Engineer: The target is an acetyltransferase from Cytophagales.

Target sequence: MQNPVIILGAQELGVLALDAFQSNDVVVYCFLDDQVALQQKEVNEITVMGNTEDEKILKLLGKKCDVFVAAEDMAARKSLVKMLKEEYQVVPVNAIHKFSYVSEHAWLGHGNFIQAGAIVNANAKIGENCLIGSRAVVDAHAELGDNVQLGPGAMINPGVTVGEGAFIGTGAIVVSGVKIGKNARVGAGAVVIADVPAKQTVFGNPAKAV

Starting minibinder: MLTLQERKLLKRARQAYRNILYFVAFAFDTDGDDEFSKEARELFKKQAERWAKRFVSLIDEFEEELKK

Predicted structure:
Amino acid sequence: MQNPVIILGAQELGVLALDAFQSNDVVVYCFLDDQVALQQKEVNEITVMGNTEDEKILKLLGKKCDVFVAAEDMAARKSLVKMLKEEYQVVPVNAIHKFSYVSEHAWLGHGNFIQAGAIVNANAKIGENCLIGSRAVVDAHAELGDNVQLGPGAMINPGVTVGEGAFIGTGAIVVSGVKIGKNARVGAGAVVIADVPAKQTVFGNPAKAV
Amino acid sequence: MLTLQERKLLKRARQAYRNILYFVAFAFDTDGDDEFSKEARELFKKQAERWAKRFVSLIDEFEEELKK
């Protein structure tokens, strides 16, 4: 019997994570969220029981509850993951929607979110704490570093590498074998046909530096 | 023939029932007698009670919807 999950964040990503857990019959214990207005309110029938530092709830981690970090902002997500590891000795579980496809031959680290309709194909490798948007594709032999975010419908073609912290916008296409550098940003709808250096932002079809 | 609203109420009731089963199982887990284990069981008992009340409320709402 899988442990109930505590979701950190009750915003849009948190609601999507709740849907993913429930799609697999995983029980969600509560939300935790720093917004005062949400305290003791329900989001889709799940109570927001405290802020993200609530020790009374977080003491359940490791033995009675698992945790998922539903923070879209990368800095916030990294901070919460660090707190969980250092103070509670846990890492987040994966949230994988039942209507996604994740190949048995793919490799996934911890704390990833694979949304409905997303595809992770054979021999793909995904690091830790990545956000894989609805209908996004991580194709065969593609590799994502930690904290990568793929927008809805992003297409990561075979053999692409995406560096840690990179952002791939909604509906962007990265052509086979391209290398996307750490913290690079690819604009929505871009078609990337050449390597993108670290921290570079590109837009357009074909994608060009801005 | 159930309406869309009636079907949604039953689905929510099924989820509430699943939550009851899980929280009851954790509330009656006898592993450990330390203060942490006792506090955790109490928290799970409160969750089970909350979801049991929700389940009854959903069934009442479903019955009201059928009268329409």
């Amino acid at each position: 019997m899988q442990n109930p999950v505590i979701i950190l964040g009750a915003q849009e990503l948190g609601v999507l994570a709740l849907d993913a857990f429930q799609s697999n019959d995983v029980v969600v214990y509560c939300f935790l969220d720093d917004q005062v207005a949400l305290q003791q309110k329900e989001v889709n029938e799940i109570t927001v029981m405290g802020n993200t530092e609530d020790e009374k709830i977080l003491k359940l981690l490791g033995k009675k509850c698992d945790v998922f970090v539903a923070a879209e902002d990368m800095a916030a997500r990294k901070s919460l993951v660090k707190m969980l590891k250092e103070e509670y000795q846990v890492v987040p579980v994966n949230a994988i929607h039942k209507f996604s496809y994740v190949s048995e031959h793919a490799w996934l680290g911890h704390g990833n979110f694979i949304q409905a309709g997303a595809i992770v194909n054979a021999n793909a490798k995904i690091g830790e704490n990545c956000l894989i948007g609805s209908r996004a594709v991580v194709d065969a032999h593609a590799e994502l570093g930690d904290n990568v975010q793929l927008g809805p419908g992003a297409m990561i073609n075979p053999g692409v590498t995406v560096g840690e912290g990179a952002f791939i916008g909604t509906g962007a296409i990265v052509v086979s074998g391209v290398k996307i550098g750490k913290n690079a940003r690819v604009g929505a709808g871009a078609v990337v046909i050449a390597d993108v250096p670290a921290k570079q932002t590109v837009f357009g079809n074909p994608a060009k530096a801005v | 023939m159930l309406t869309l609203q009636e079907r949604k109420l039953l689905k929510r009731a099924r989820q509430a029932y699943r939550n009851i089963l899980y929280f009851v199982a954790f509330a009656f887990d006898t592993d450990g007698d330390d203060e942490f284990s006792k506090e955790a069981r109490e928290l799970f008992k409160k969750q089970a009670e909350r979801w049991a009340k929700r389940f009854v409320s959903l069934i009442d709402e479903f019955e009201e919807e059928l009268k329409k």

All structures and effects on binding here are computed predictions, not measurements.

The first mutant combines F36Y, L43N, R50K and R54M in the binder's second helix. What happens?

Analyst: Phe36 and Leu43 pack around the target's Leu60, while Arg50 and Arg54 form salt bridges with its Glu42. The set is expected to hurt badly, and no reliable pose emerges. Weakening both hydrophobic and charged contacts may be responsible, but no swap can be singled out.

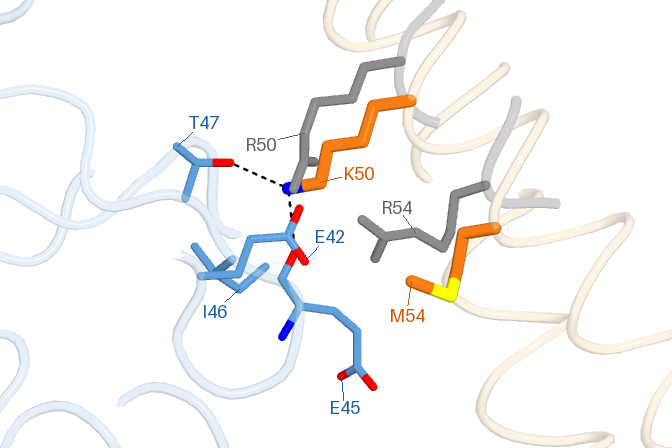
R50K and R54M near target Glu42, Glu45, Ile46 and Thr47, with old side chains gray, new ones orange and target residues blue. These views use one predicted model apiece and draw its polar contacts as dashes; the text goes by what most predictions agree on, which may be fewer bonds.

Engineer: What about L43M alone?

Analyst: Leu43 rests against the target's Leu60. The swap is expected to enhance affinity and enters the baseline. Methionine keeps that contact and adds target Ile57, probably because its longer, flexible chain reaches further across the hydrophobic patch.

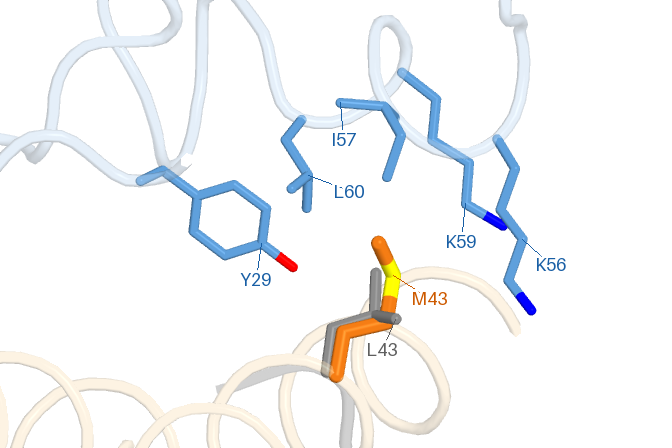
L43M near target Ile57 and Leu60.

Engineer: And R54N?

Analyst: Arg54 pairs with the target's Glu42 and Glu45. Replacing it is predicted to be harmful. Asparagine only grazes Glu45, apparently too short and lacking the charge to engage this acidic pair.

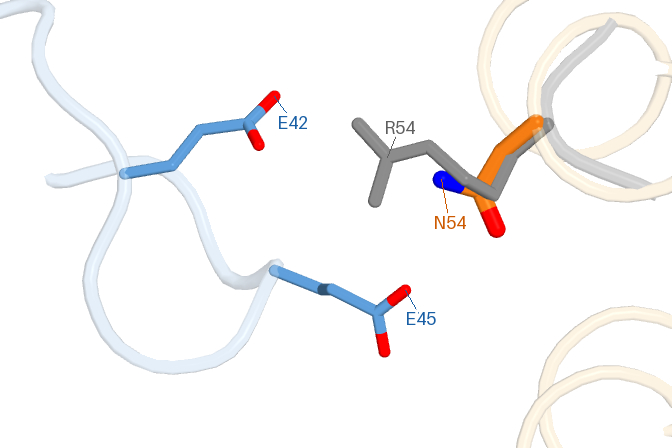
R54N near target Glu42 and Glu45.

Engineer: How does Q47E fare?

Analyst: Gln47 lies against the target's Tyr29 and hydrogen-bonds to its backbone. The swap is expected to reduce affinity sharply. Glutamate leaves Tyr29 for target Met49, and some packing at the target's N-terminus disappears. A negative charge may be costly in such nonpolar surroundings.

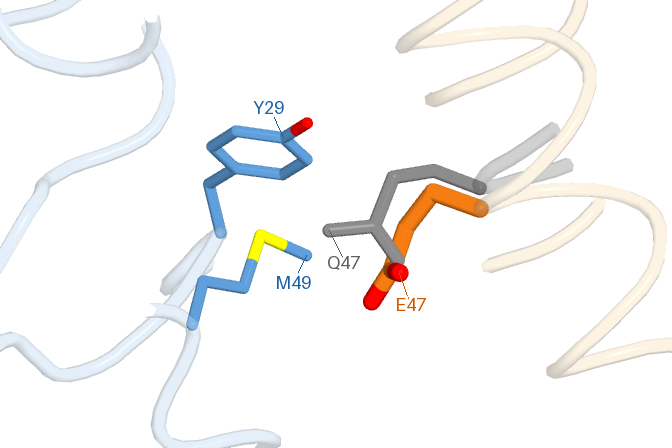
Q47E near target Tyr29 and Met49.

Engineer: What does D29S do in the first helix?

Analyst: The binder's Asp29 forms a salt bridge with target Lys64. The change is predicted to be neutral, so the baseline stays. Serine hardly reaches the lysine, suggesting that this bridge contributes little.

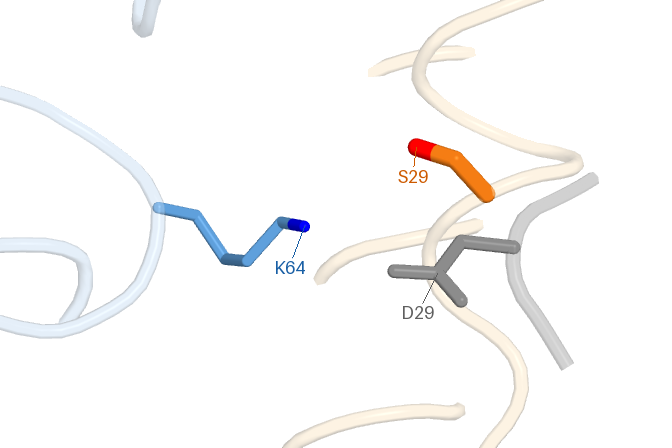
D29S near target Lys64.

Engineer: And Y22V?

Analyst: Tyr22 packs against the target's Met1 and Val27. Valine is expected to help and is carried forward. It keeps both partners and adds target Pro4, while the binder's Asn19 now meets Val27. A wholly nonpolar side chain may settle better into this patch.

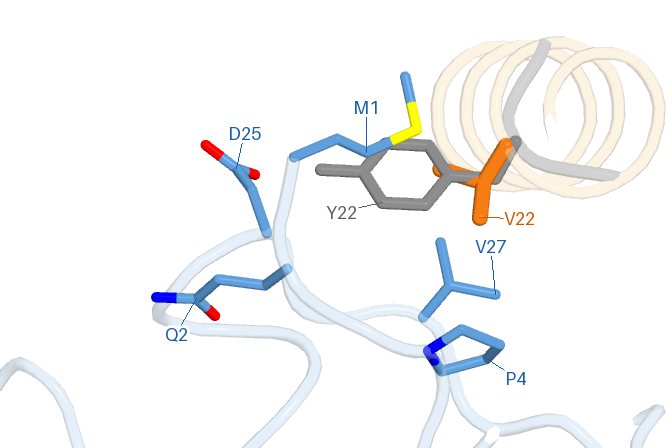
Y22V near target Met1, Pro4 and Val27.

Engineer: What about valine nearby, with R18V?

Analyst: Arg18 lies against the target's Asp25 and forms a salt bridge with it. This mutant is expected to hurt severely, and the model finds no convincing placement. Valine cannot pair with aspartate, so the bridge probably helps anchor this helix.

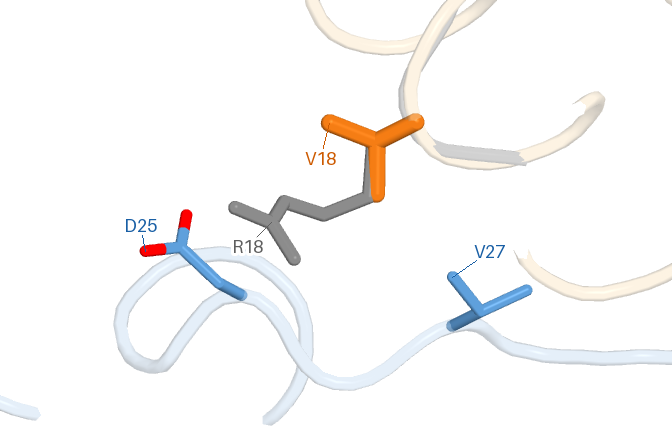
R18V laid onto the earlier design's pose, near target Asp25 and Val27.

Engineer: Suppose F23V, F44W, R50V and W51Y come together?

Analyst: Both phenylalanines pack around the target's Tyr29, Arg50 bonds to its Glu42 and Thr47, and Trp51 covers its Glu45 and Ile46. The combination is predicted to be very harmful.

The pose shifts. Val23 retains only Tyr29, Trp44 reaches target Met49, Ile57 and Leu60, Val50 barely engages, and Tyr51 hydrogen-bonds to the target's backbone. Arg18 also loses its salt bridge. The new contacts seem not to compensate, though the blame cannot be divided.

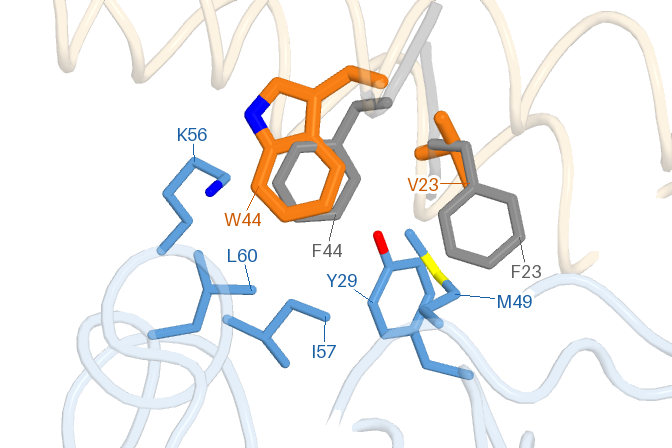
F44W and F23V near target Tyr29, Met49, Ile57 and Leu60, with the old binder laid onto the new pose.

Engineer: How about F26M?

Analyst: Phe26 touches the target's Asn3, Pro4 and Lys64. Affinity is expected to stay about the same, and the swap is not kept. Methionine holds Pro4 and Lys64, and binder Thr30 gains a hydrogen bond to that lysine as Asp29 loses its bridge. The ring appears replaceable by another sizeable hydrophobic group.

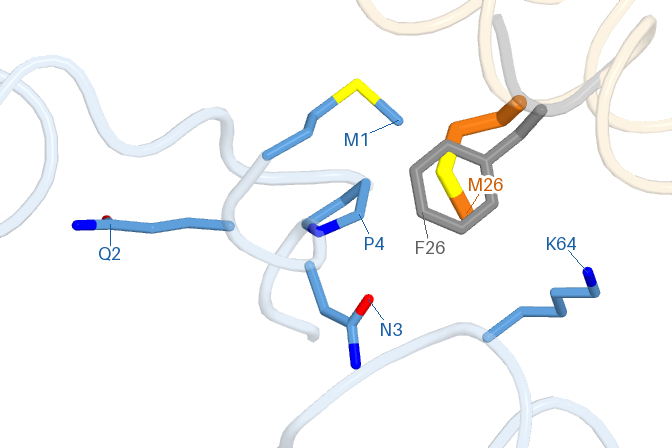
F26M near target Asn3, Pro4 and Lys64.

Engineer: And S57R?

Analyst: The binder's Ser57 has no stable contact with the target. Arginine is predicted to make no real difference, leaving the baseline unchanged. It finds no lasting partner either, which likely explains the result.

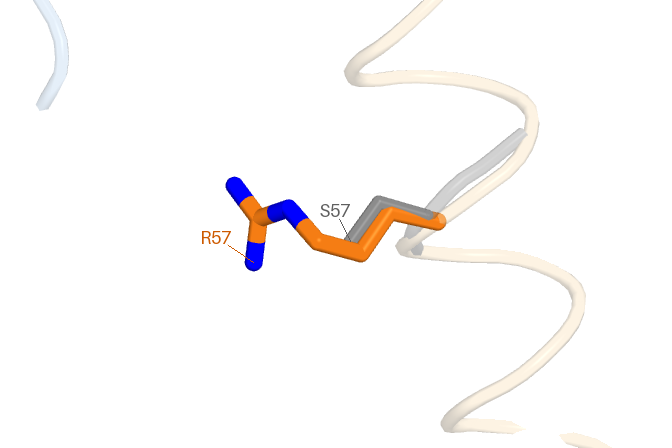
S57R, with no target residue close enough to draw.

Engineer: What if S57R comes with K8S, Q15R and V22F?

Analyst: Like Ser57, Lys8 has no steady partner. Gln15 touches the target's Gln22, and Val22 sits against its Met1, Pro4 and Val27. Together the swaps are expected to enhance affinity, and all four join the baseline.

Ser8 stays free, Arg15 and Phe22 keep the same partners, and Arg57 now forms a salt bridge with target Glu42. Elsewhere, Thr30 replaces Asp29 in bonding to target Lys64. The new bridge or fuller packing by the ring could contribute, but neither is isolated.

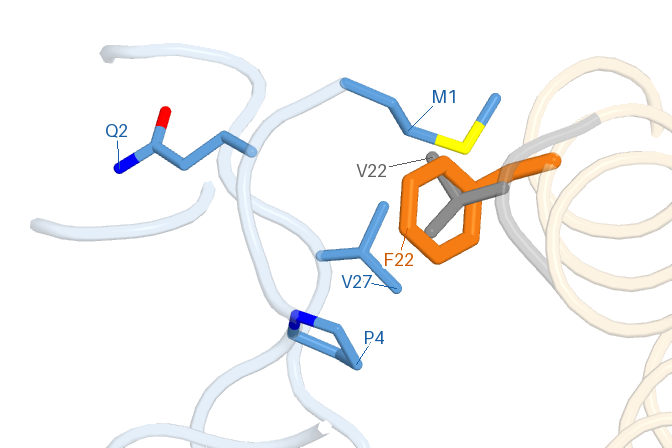
V22F near target Met1, Pro4 and Val27.

Engineer: Back at the binder's Gln47, what about Q47A?

Analyst: Glutamine still packs on target Tyr29 and bonds to its backbone. Alanine is predicted to be harmless but no better, so it is not adopted. It keeps the packing without the hydrogen bond. That suggests glutamate's trouble came from its charge more than from the missing bond.

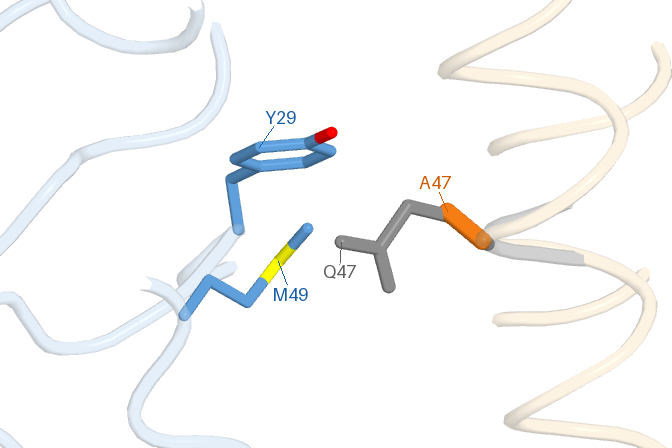
Q47A near target Tyr29 and Met49.

Engineer: What happens with R12A, R18A, D29G and F36L?

Analyst: Arg12 and Arg18 pair with the target's Glu45 and Asp25, respectively. Asp29 only brushes its Met1 and Lys64, while Phe36 spans its Lys59, Leu60, Lys63 and Lys64. A large drop in affinity is expected. The alanines and glycine make no steady contact, and leucine retains only Lys59. Losing Arg18 could matter, as R18V suggests, but the other swaps may add to the damage.

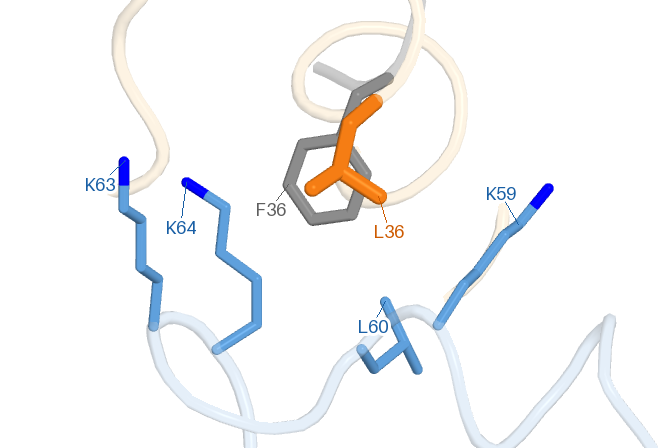
F36L near target Lys59, Leu60, Lys63 and Lys64.

Engineer: And A25V, F36M, W51F and R57H?

Analyst: Ala25 touches the target's Met1, Phe36 covers Leu60 and the nearby lysines, Trp51 lies over Glu45 and Ile46, and Arg57 pairs with Glu42. This mutant is expected to hurt. Val25 keeps Met1, but Met36 holds only Lys59, Phe51 only Ile46, and His57 nothing stable. Arg54 also loses its hydrogen bonds to target Thr47 and the Glu45 backbone. Thinner contact along the second helix is a plausible cause.

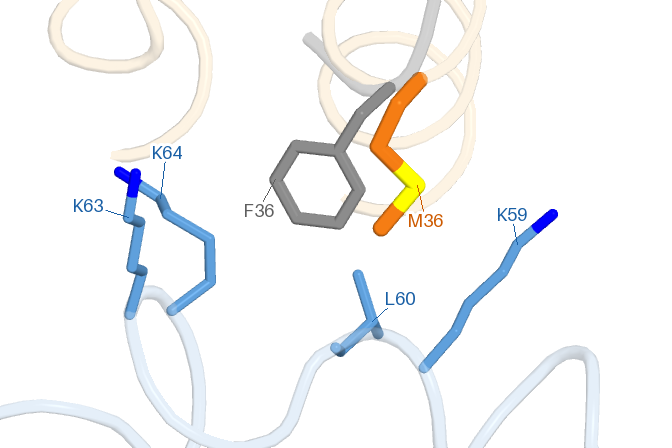
F36M near target Lys59, Leu60, Lys63 and Lys64.

Engineer: What about E35A?

Analyst: The binder's Glu35 makes no lasting contact with the target. The swap is predicted to be harmful. Alanine makes none either, so the contacts do not explain this result.

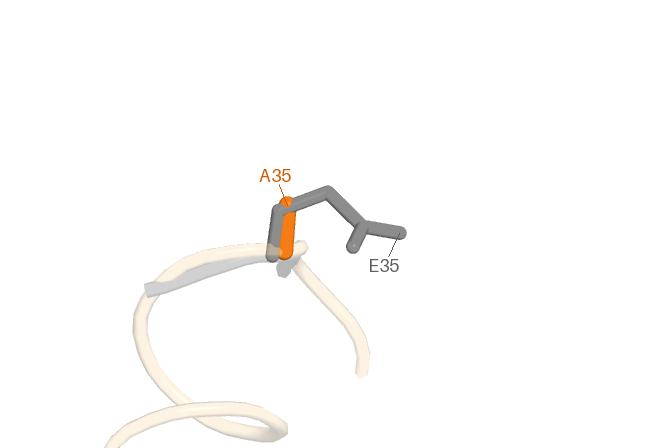
E35A, with no target residue close enough to draw.

Engineer: Which design comes out best overall?

Analyst: The baseline carrying K8S, Q15R, Y22F, L43M and S57R. It has a confidently modelled interface and is predicted to bind far better than the start.

Final sequence: MLTLQERSLLKRARRAYRNILFFVAFAFDTDGDDEFSKEAREMFKKQAERWAKRFVRLIDEFEEELKK

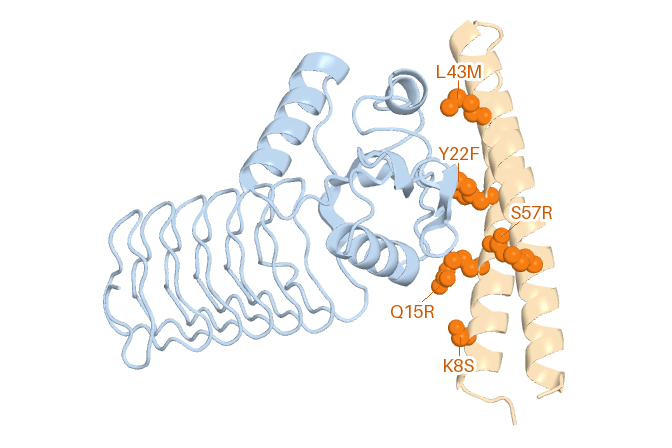
The final complex, with the target pale blue, the binder pale orange and side chains that differ from the start as orange spheres.

Engineer: So what does this target want from a binder?

Analyst: The predictions favor a hydrophobic center with positive charges placed to meet the target's acidic residues. Binder positions 22, 23 and 26 cover the target's Met1, Pro4 and Val27. Valine or phenylalanine suits 22, and phenylalanine or methionine suits 26. Methionine is preferred to leucine at 43, against target Ile57 and Leu60. Phe23, Phe36, Phe44 and Trp51 look worth keeping, although they change only in combined mutants.

The best-supported charges are Arg18, facing target Asp25, and Arg54, facing Glu42 and Glu45. Asp29's bridge and Gln47's hydrogen bond appear dispensable. The predictions argue against trading those two arginines for short, neutral residues, putting a negative charge at binder position 47, or replacing Glu35 with alanine.